# A nanobody against an actinomycete oxidase-like protein

The starting design is a 119-residue nanobody that sets all three CDRs against a patch of strands, loops and helices on its target, a pyridoxamine 5'-phosphate oxidase N-terminal domain-containing protein from Actinomycetes. All structures and binding effects described here are computed, not measured.

Target sequence: MATTSDPNASTGVPAQAASPTGPTARATGTTDDLRPGPDSAATWGEFVGADPDFSGVVGAAFRAHRHHVLATIRKDGAPRVSGTEVDFRGDEMLFGSMPGARKARDLQRDPRFALHAMPGDTSMQPGDVKISGLALEVRDKAELSRLLGPEEEVGEGVHVFRVLLTDAVLTTVEGDELVVRTWRPATGVREIRRQG

Starting nanobody: DVQLVESGGGLVQAGGSLRLSCAASGFTFSDYEMYWGRQAPGKGREWVSGIDKFGENKAYASSVKGRFTISRDNAKNTLYLQMNNLKPEDTALYYCAKYSQFSGGSYYWGQGTQVTVSS

Computed backbone of the complex, before any changes:
Amino acid sequence: MATTSDPNASTGVPAQAASPTGPTARATGTTDDLRPGPDSAATWGEFVGADPDFSGVVGAAFRAHRHHVLATIRKDGAPRVSGTEVDFRGDEMLFGSMPGARKARDLQRDPRFALHAMPGDTSMQPGDVKISGLALEVRDKAELSRLLGPEEEVGEGVHVFRVLLTDAVLTTVEGDELVVRTWRPATGVREIRRQG
Amino acid sequence: DVQLVESGGGLVQAGGSLRLSCAASGFTFSDYEMYWGRQAPGKGREWVSGIDKFGENKAYASSVKGRFTISRDNAKNTLYLQMNNLKPEDTALYYCAKYSQFSGGSYYWGQGTQVTVSS
């Protein structure tokens, strides 16, 4: 397929051969300055505000265990999976990474991620939960203090990532149906039911 | 300053009960997972129990499961360990700790409170 520029991307970088000199290539400032618009991605608090019941189910799944499965994009475009801890601080969903970890390098290059909550037992109750979005590294000291609190002692070289959700998905079995509920900022929850 | 101050230890007969408290100050207690560890004479420190910041998910070492209950009161900045059916092998210095993945996955420990279980 020939490369295209997206006219809605206002500052669009051509897809082919272009040197990445735009905002995405030399990002500075806080993660609030770098995030996409609210119809494209939401903070955890924005998700909670938009749908308290659905976000409650999603949040419970991530609180049920310490470690979850994170998918990131390798330099060659291949998937990488790794374990990650999730932390909720005020209205934010965060995760960290040890200095120099490959998942951190992946996210610094391409912030797109998917995160599957650790599956429970075989009962599928209350269901499987996953989210996708952007994980933006927090580098600004004032922003770190705001997100983590002033008494948090961030370890030397530890990476802190702020989650912006593009979607959240809950999959349940209800009777003989597989039910997939997908939340997105622009549309809210949409439900698909499949027999057996 | 971060402070964790344990209390409630003492001498108790086997089969008895004690309730330990850990008073936290100098940090936002409700933002942190909290833990109890213990150190018996002549042994290294061992993990005993943990609780998430919401008080919803709790975990226990196999040696204490069913006998000990961890809890927290975020309004009072206090962590608790209810210890029932105590055994002589529970004799140890008991510590609370806070954990953060952002500190490189390390723990901050209190000074401890002594529990001695006589047979």

Numbering is sequential along each chain. In CDR3, F102 lies against target strands and neighbouring loops, flanked by hydrogen bonds to target E85 and E152. CDR1 meets target R66, R89 and E152, while CDR2 forms salt bridges with target R63 and D87. Each variant is compared with the baseline, the best design up to that point.

## CDR3 and the target's strands

Against the starting baseline, F102I likely loses on binding by a wide margin. The phenylalanine nestles among target D87, L94, F95, G96, L148, E152 and V160, and its backbone hydrogen-bonds to that of target G155. With isoleucine, the nanobody cannot be placed with confidence. A branched aliphatic group presumably cannot cover the surface that the flat ring does.

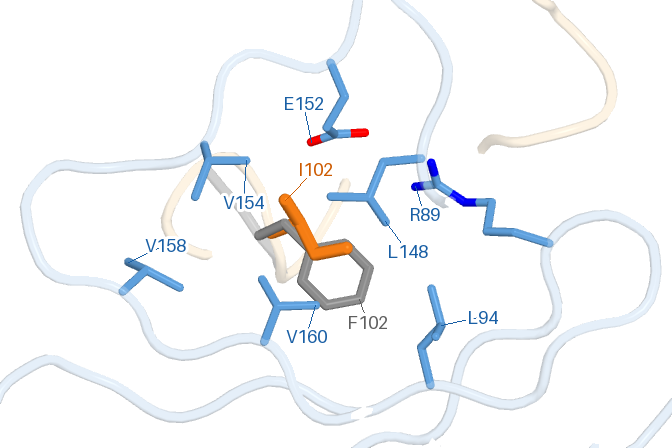
F102I overlaid on the baseline pose, with the old side chain gray, the new one orange, and target residues including L94, L148 and V160 blue. Throughout, dashed lines are the polar contacts of just the one model drawn; the discussion ignores those that don't recur across predictions.

Under Q101R, predicted affinity holds roughly steady, and the baseline stands. Glutamine hydrogen-bonds to the backbone of target E85 and G96 and rests against E85 and F95. Arginine trades those bonds for salt bridges with target E85 and D87, but approaches the positive target R66, and binder S100 loses its bond to target E152. Gains and losses appear to cancel.

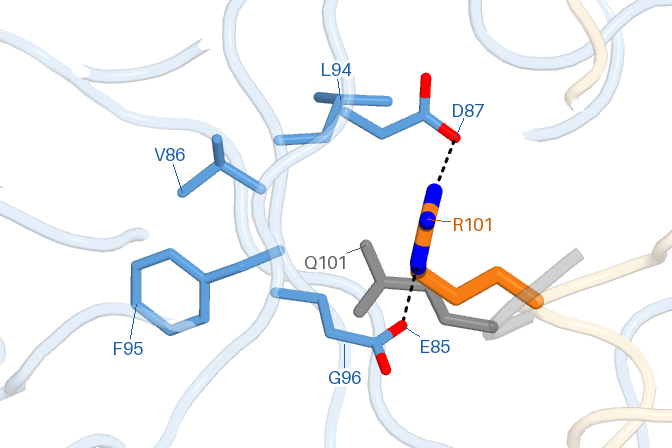
Q101R beside target E85, D87, F95 and G96.

## The flanks of CDR2 and CDR3

The binder bearing A59Y is predicted to engage the target more tightly than the baseline does. Neither residue makes a lasting target contact from this CDR2 position, so the contacts do not explain the gain. A59Y enters the baseline.

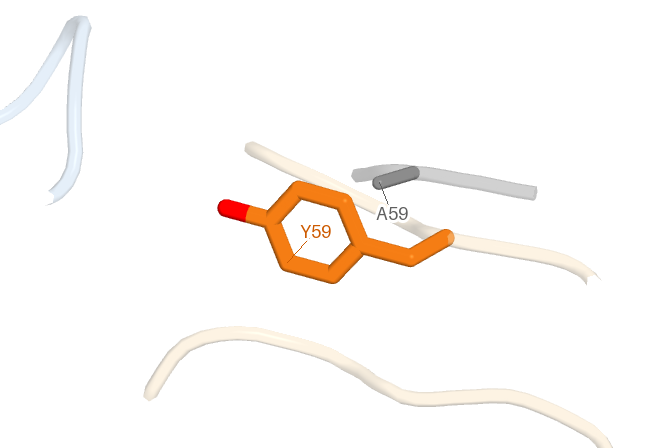
A59Y, with no target residue near enough to be drawn.

With S103N in place, the nanobody is expected to bind worse. Serine hydrogen-bonds to target E152 and the backbone of E153, whereas asparagine only leans on E153. The short hydroxyl seems better spaced for this loop than a longer amide, and serine stays.

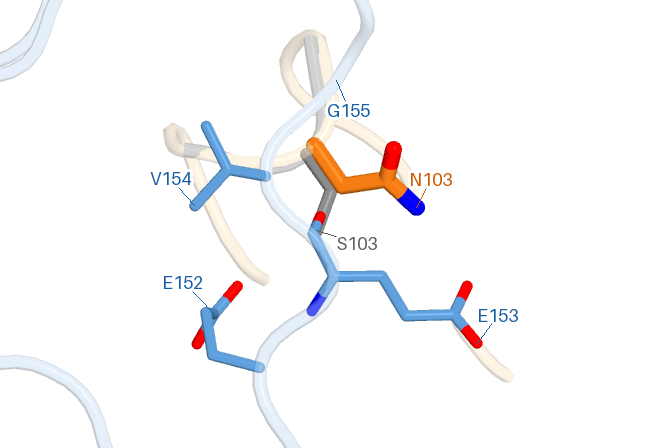
S103N beside target E152, E153, V154 and G155.

## CDR1 near target R89

D31R likely loses to the baseline on binding. Aspartate lies against target R89, while arginine turns to form a salt bridge with target E151 and a hydrogen bond to the backbone of L148. These new bonds may not repay the loss of the R89 contact and the cost of ordering a long, flexible side chain.

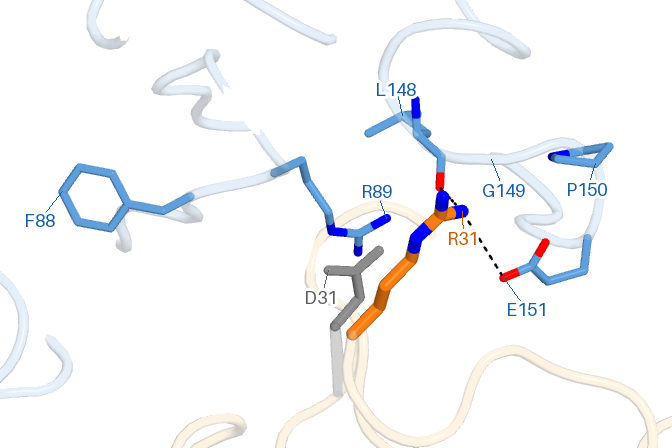
D31R with target R89, L148 and E151.

Under Y32V, computed affinity goes down. Tyrosine lies against target R89 and E152 and hydrogen-bonds to the latter, but valine keeps no stable contact. Binder D31 and F102 gain interactions with target R89, while binder S103 loses its bond to E152. Valine probably lacks the reach to replace the ring and its hydroxyl.

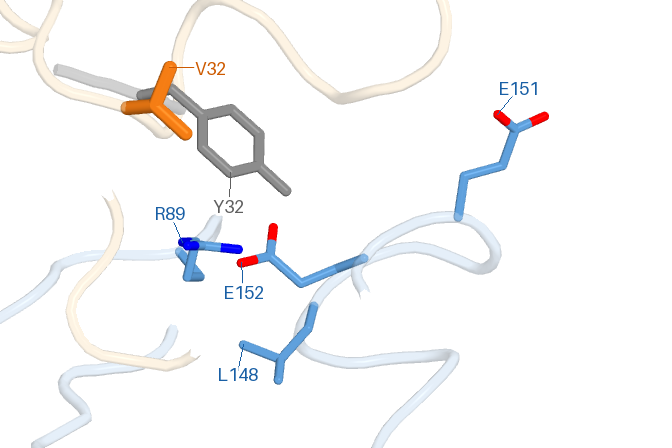
Y32V with target R89, L148, E151 and E152.

## The surface between target E85 and E152

The binder bearing both Y99H and Q101H is modelled as engaging the target less tightly than the baseline. Y99 presses against and hydrogen-bonds to target R66 and E85, whereas H99 holds neither. H101 bonds to target E85 and touches D87, but lacks glutamine's bond to the G96 backbone. Binder S103 also releases target E152. The loss cannot be assigned to either mutation alone.

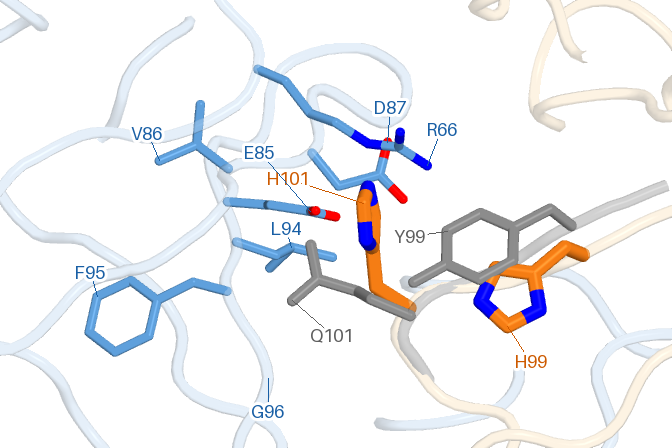
Y99H and Q101H with target R66, E85, D87 and G96.

With F102V in place, predicted binding is far worse. As with isoleucine, no reliable binding geometry emerges to replace the ring's broad contact with target L94, L148, V160 and their neighbours. Together, these variants suggest that hydrophobicity alone is insufficient here, and that size and shape matter.

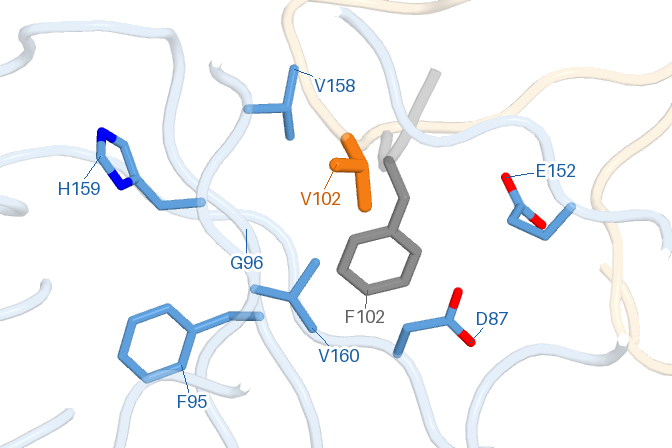
F102V overlaid on the baseline pose, with target D87, F95, G96, E152 and V160.

Against the baseline, Y32K with S100H likely loses heavily on binding. Both original side chains hydrogen-bond to target E152, and the variant's placement is too uncertain to read new contacts. Disturbing two partners of one carboxylate is a plausible cause, though this pair does not separate their effects.

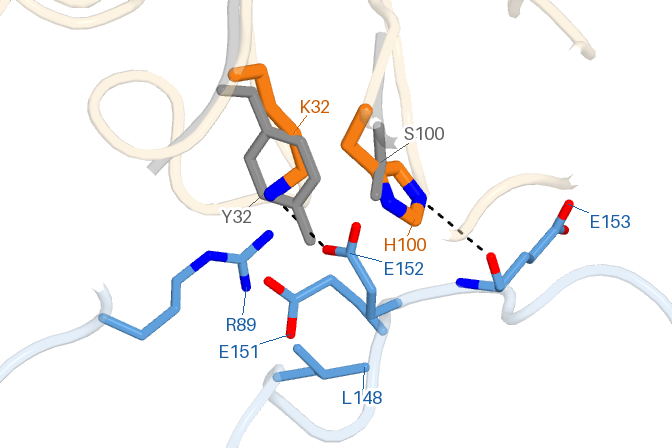
Y32K and S100H with target R89, E151, E152 and E153.

Under Q101N, expected affinity falls. Asparagine keeps the amide but is one methylene shorter, and it only grazes target E85 and D87. Glutamine's bonds to the target backbone disappear, as do those from binder Y99 to target E85 and binder S103 to target E152. Since the long arginine is tolerated, reach appears important at this position.

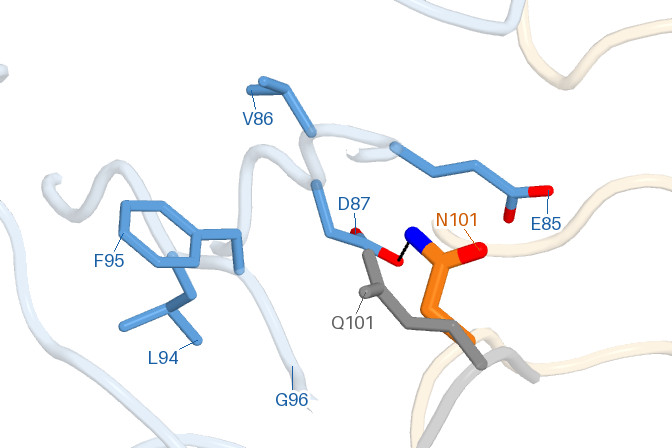
Q101N beside target E85, D87, F95 and G96.

The binder bearing E33Y and S100E is predicted to hold the target far less tightly than the baseline does. The mutations remove E33's salt bridge with target R66 and S100's hydroxyl bond to target E152, and no dependable pose remains. A glutamate beside E152 could also be repelled, but either mutation might account for the result.

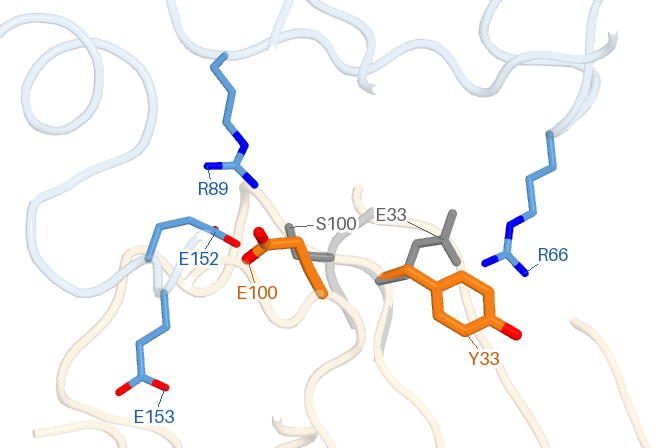
E33Y and S100E overlaid on the baseline pose, with target R66, R89, E152 and E153.

## Partners of target D87, E151 and E152

With K53N in place, the nanobody is expected to bind more weakly. Lysine forms a salt bridge with target D87 and hydrogen-bonds to the backbone of F88, whereas asparagine merely brushes F88. Elsewhere, binder N57 and F102 gain packing and Y32 loses some. Lysine's bonds apparently outweigh its closeness to the positive target R89.

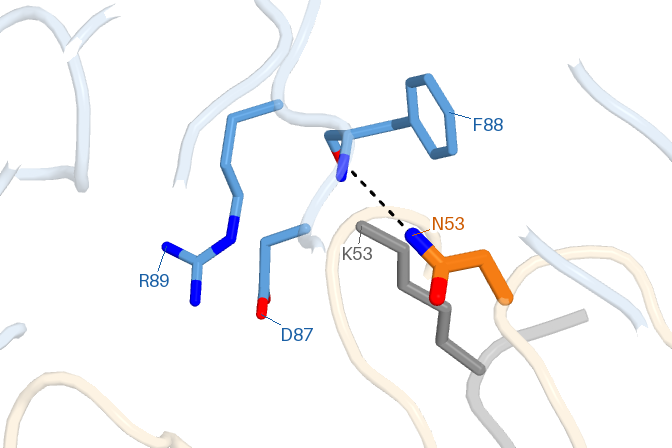
K53N with target D87, F88 and R89.

S100H alone likely loses to the baseline on binding by a large margin. Serine's bond to target E152 gives way to a complex that cannot be modelled confidently, so this mutation could suffice to explain the earlier loss alongside Y32K. Every variant with a larger residue here fares poorly, which suggests limited room.

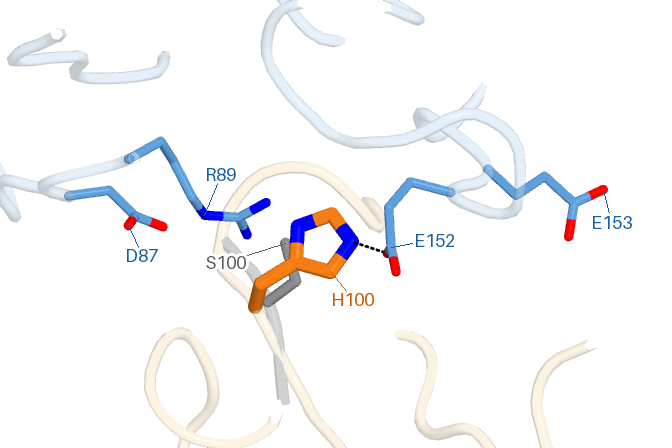
S100H with target D87, R89, E152 and E153.

Under F27K, modelled affinity drops. This CDR1 phenylalanine only skims target E151. In the variant, K27 makes a backbone hydrogen bond with E151, binder T28 bonds to it too, and binder F102 gains contact with target R89. These additions do not explain the loss; the ring may instead help support CDR1's shape.

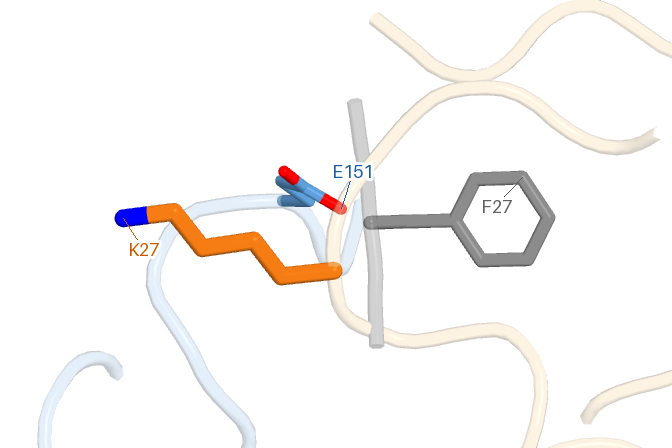
F27K beside target E151.

## CDR2 near target R63, and the CDR1 edge

The binder bearing N57L is computed to engage the target more tightly than the baseline. Asparagine hydrogen-bonds to the backbone of target R63, while leucine settles against target A64 and H65, where a helix gives way to a loop. Nonpolar packing seems to suit this spot, even though binder Y99 and S103 lose bonds to target E85 and E152, and binder E33 now lies near the like-charged E85. N57L joins A59Y in the baseline.

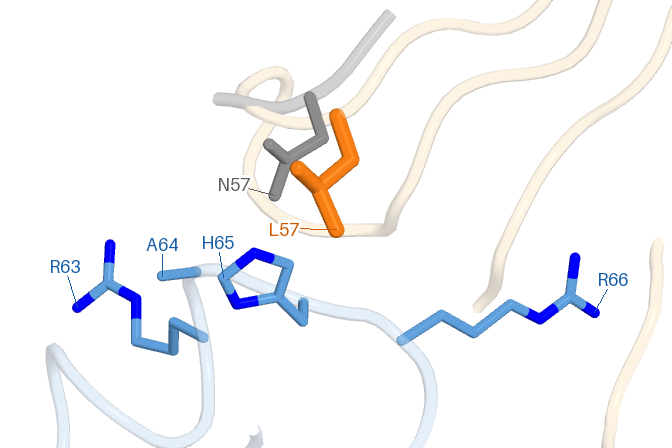
N57L with target R63, A64, H65 and R66.

With F54R in place, predicted binding is worse. Phenylalanine rests against target R63, whereas arginine brings a second positive charge beside it, and binder E56 loses its salt bridge with R63. Repulsion is the probable cause, and renewed contact between binder Y99 and target E85 does not compensate.

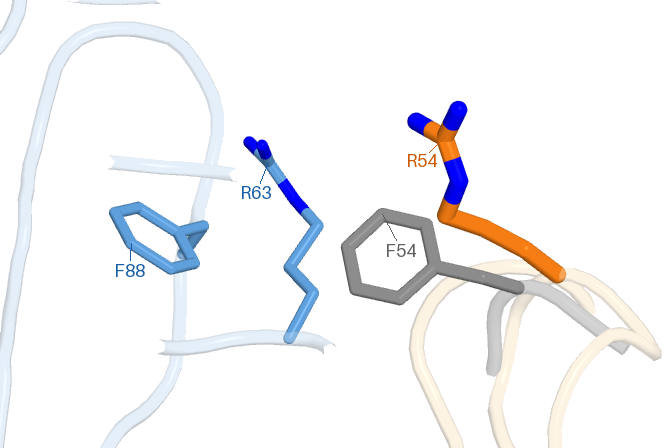
F54R with target R63 and F88.

Against the baseline, F27R likely loses on binding. The ring, which now lies against target E151, gives way to a backbone hydrogen bond with that residue. Binder T28 also bonds to E151, and binder Q101 to the backbone of target E85. As with lysine, added polar contacts accompany a poorer result, consistent with a structural role for phenylalanine.

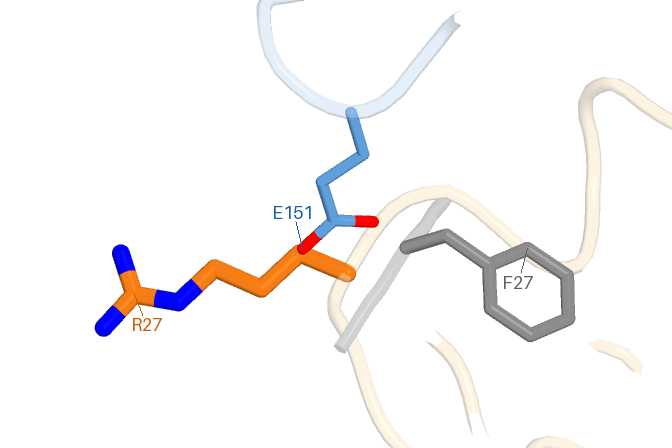
F27R beside target E151.

Under D31N and F54Y together, predicted affinity goes up. N31 keeps aspartate's packing against target R89 and adds a backbone hydrogen bond with it, while Y54 preserves the aromatic contact with target R63. The extra bond may help, but neither mutation is tested alone, so the credit belongs to the pair. Both are kept.

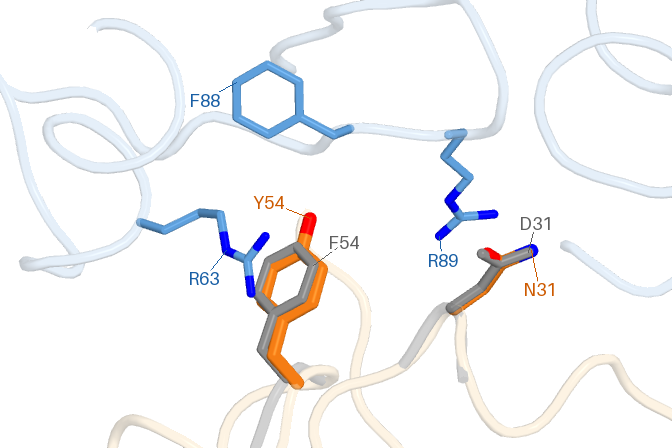
D31N and F54Y with target R63, F88 and R89.

## The interface as a whole

The best design of the series carries D31N, F54Y, N57L and A59Y. It ranks far above the start in predicted binding, and its interface is modelled with moderate confidence.

Final nanobody: DVQLVESGGGLVQAGGSLRLSCAASGFTFSNYEMYWGRQAPGKGREWVSGIDKYGELKYYASSVKGRFTISRDNAKNTLYLQMNNLKPEDTALYYCAKYSQFSGGSYYWGQGTQVTVSS

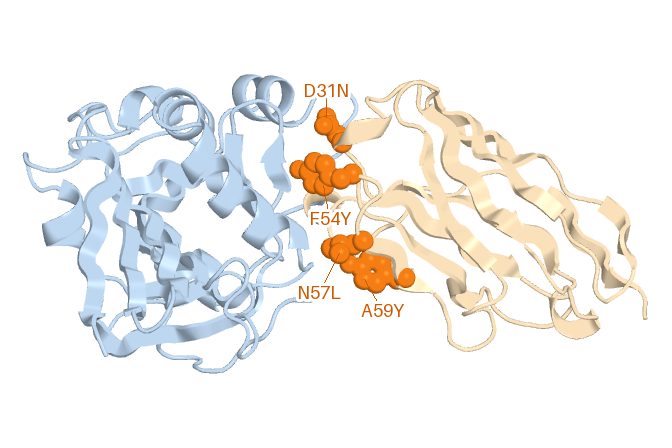
The whole final complex, with the target pale blue, the binder pale orange, and side chains that differ from the start as orange spheres.

The predictions favor a binder built around an aromatic ring at 102, spread over target L94, F95, L148 and V160. Beside it they favor a small serine at 100 and tyrosine at 32 for target E152, and a long polar residue at 101, glutamine or arginine, for target E85. Serine is preferred to asparagine at 103, although its bonds do not persist in the final model.

Around this core, the favored design pairs binder E33, K53 and E56 with target R66, D87 and R63, respectively. It places an aromatic residue at 54 against target R63, leucine at 57 against target A64 and H65, and asparagine at 31 against target R89. Tyrosine at 59 is favored without an evident contact.

The predictions argue against smaller aliphatic residues at 32 or 102, bulk at 100, shortened side chains at 53 or 101, and positive charge at 27, 31 or 54, even where that charge brings new polar contacts.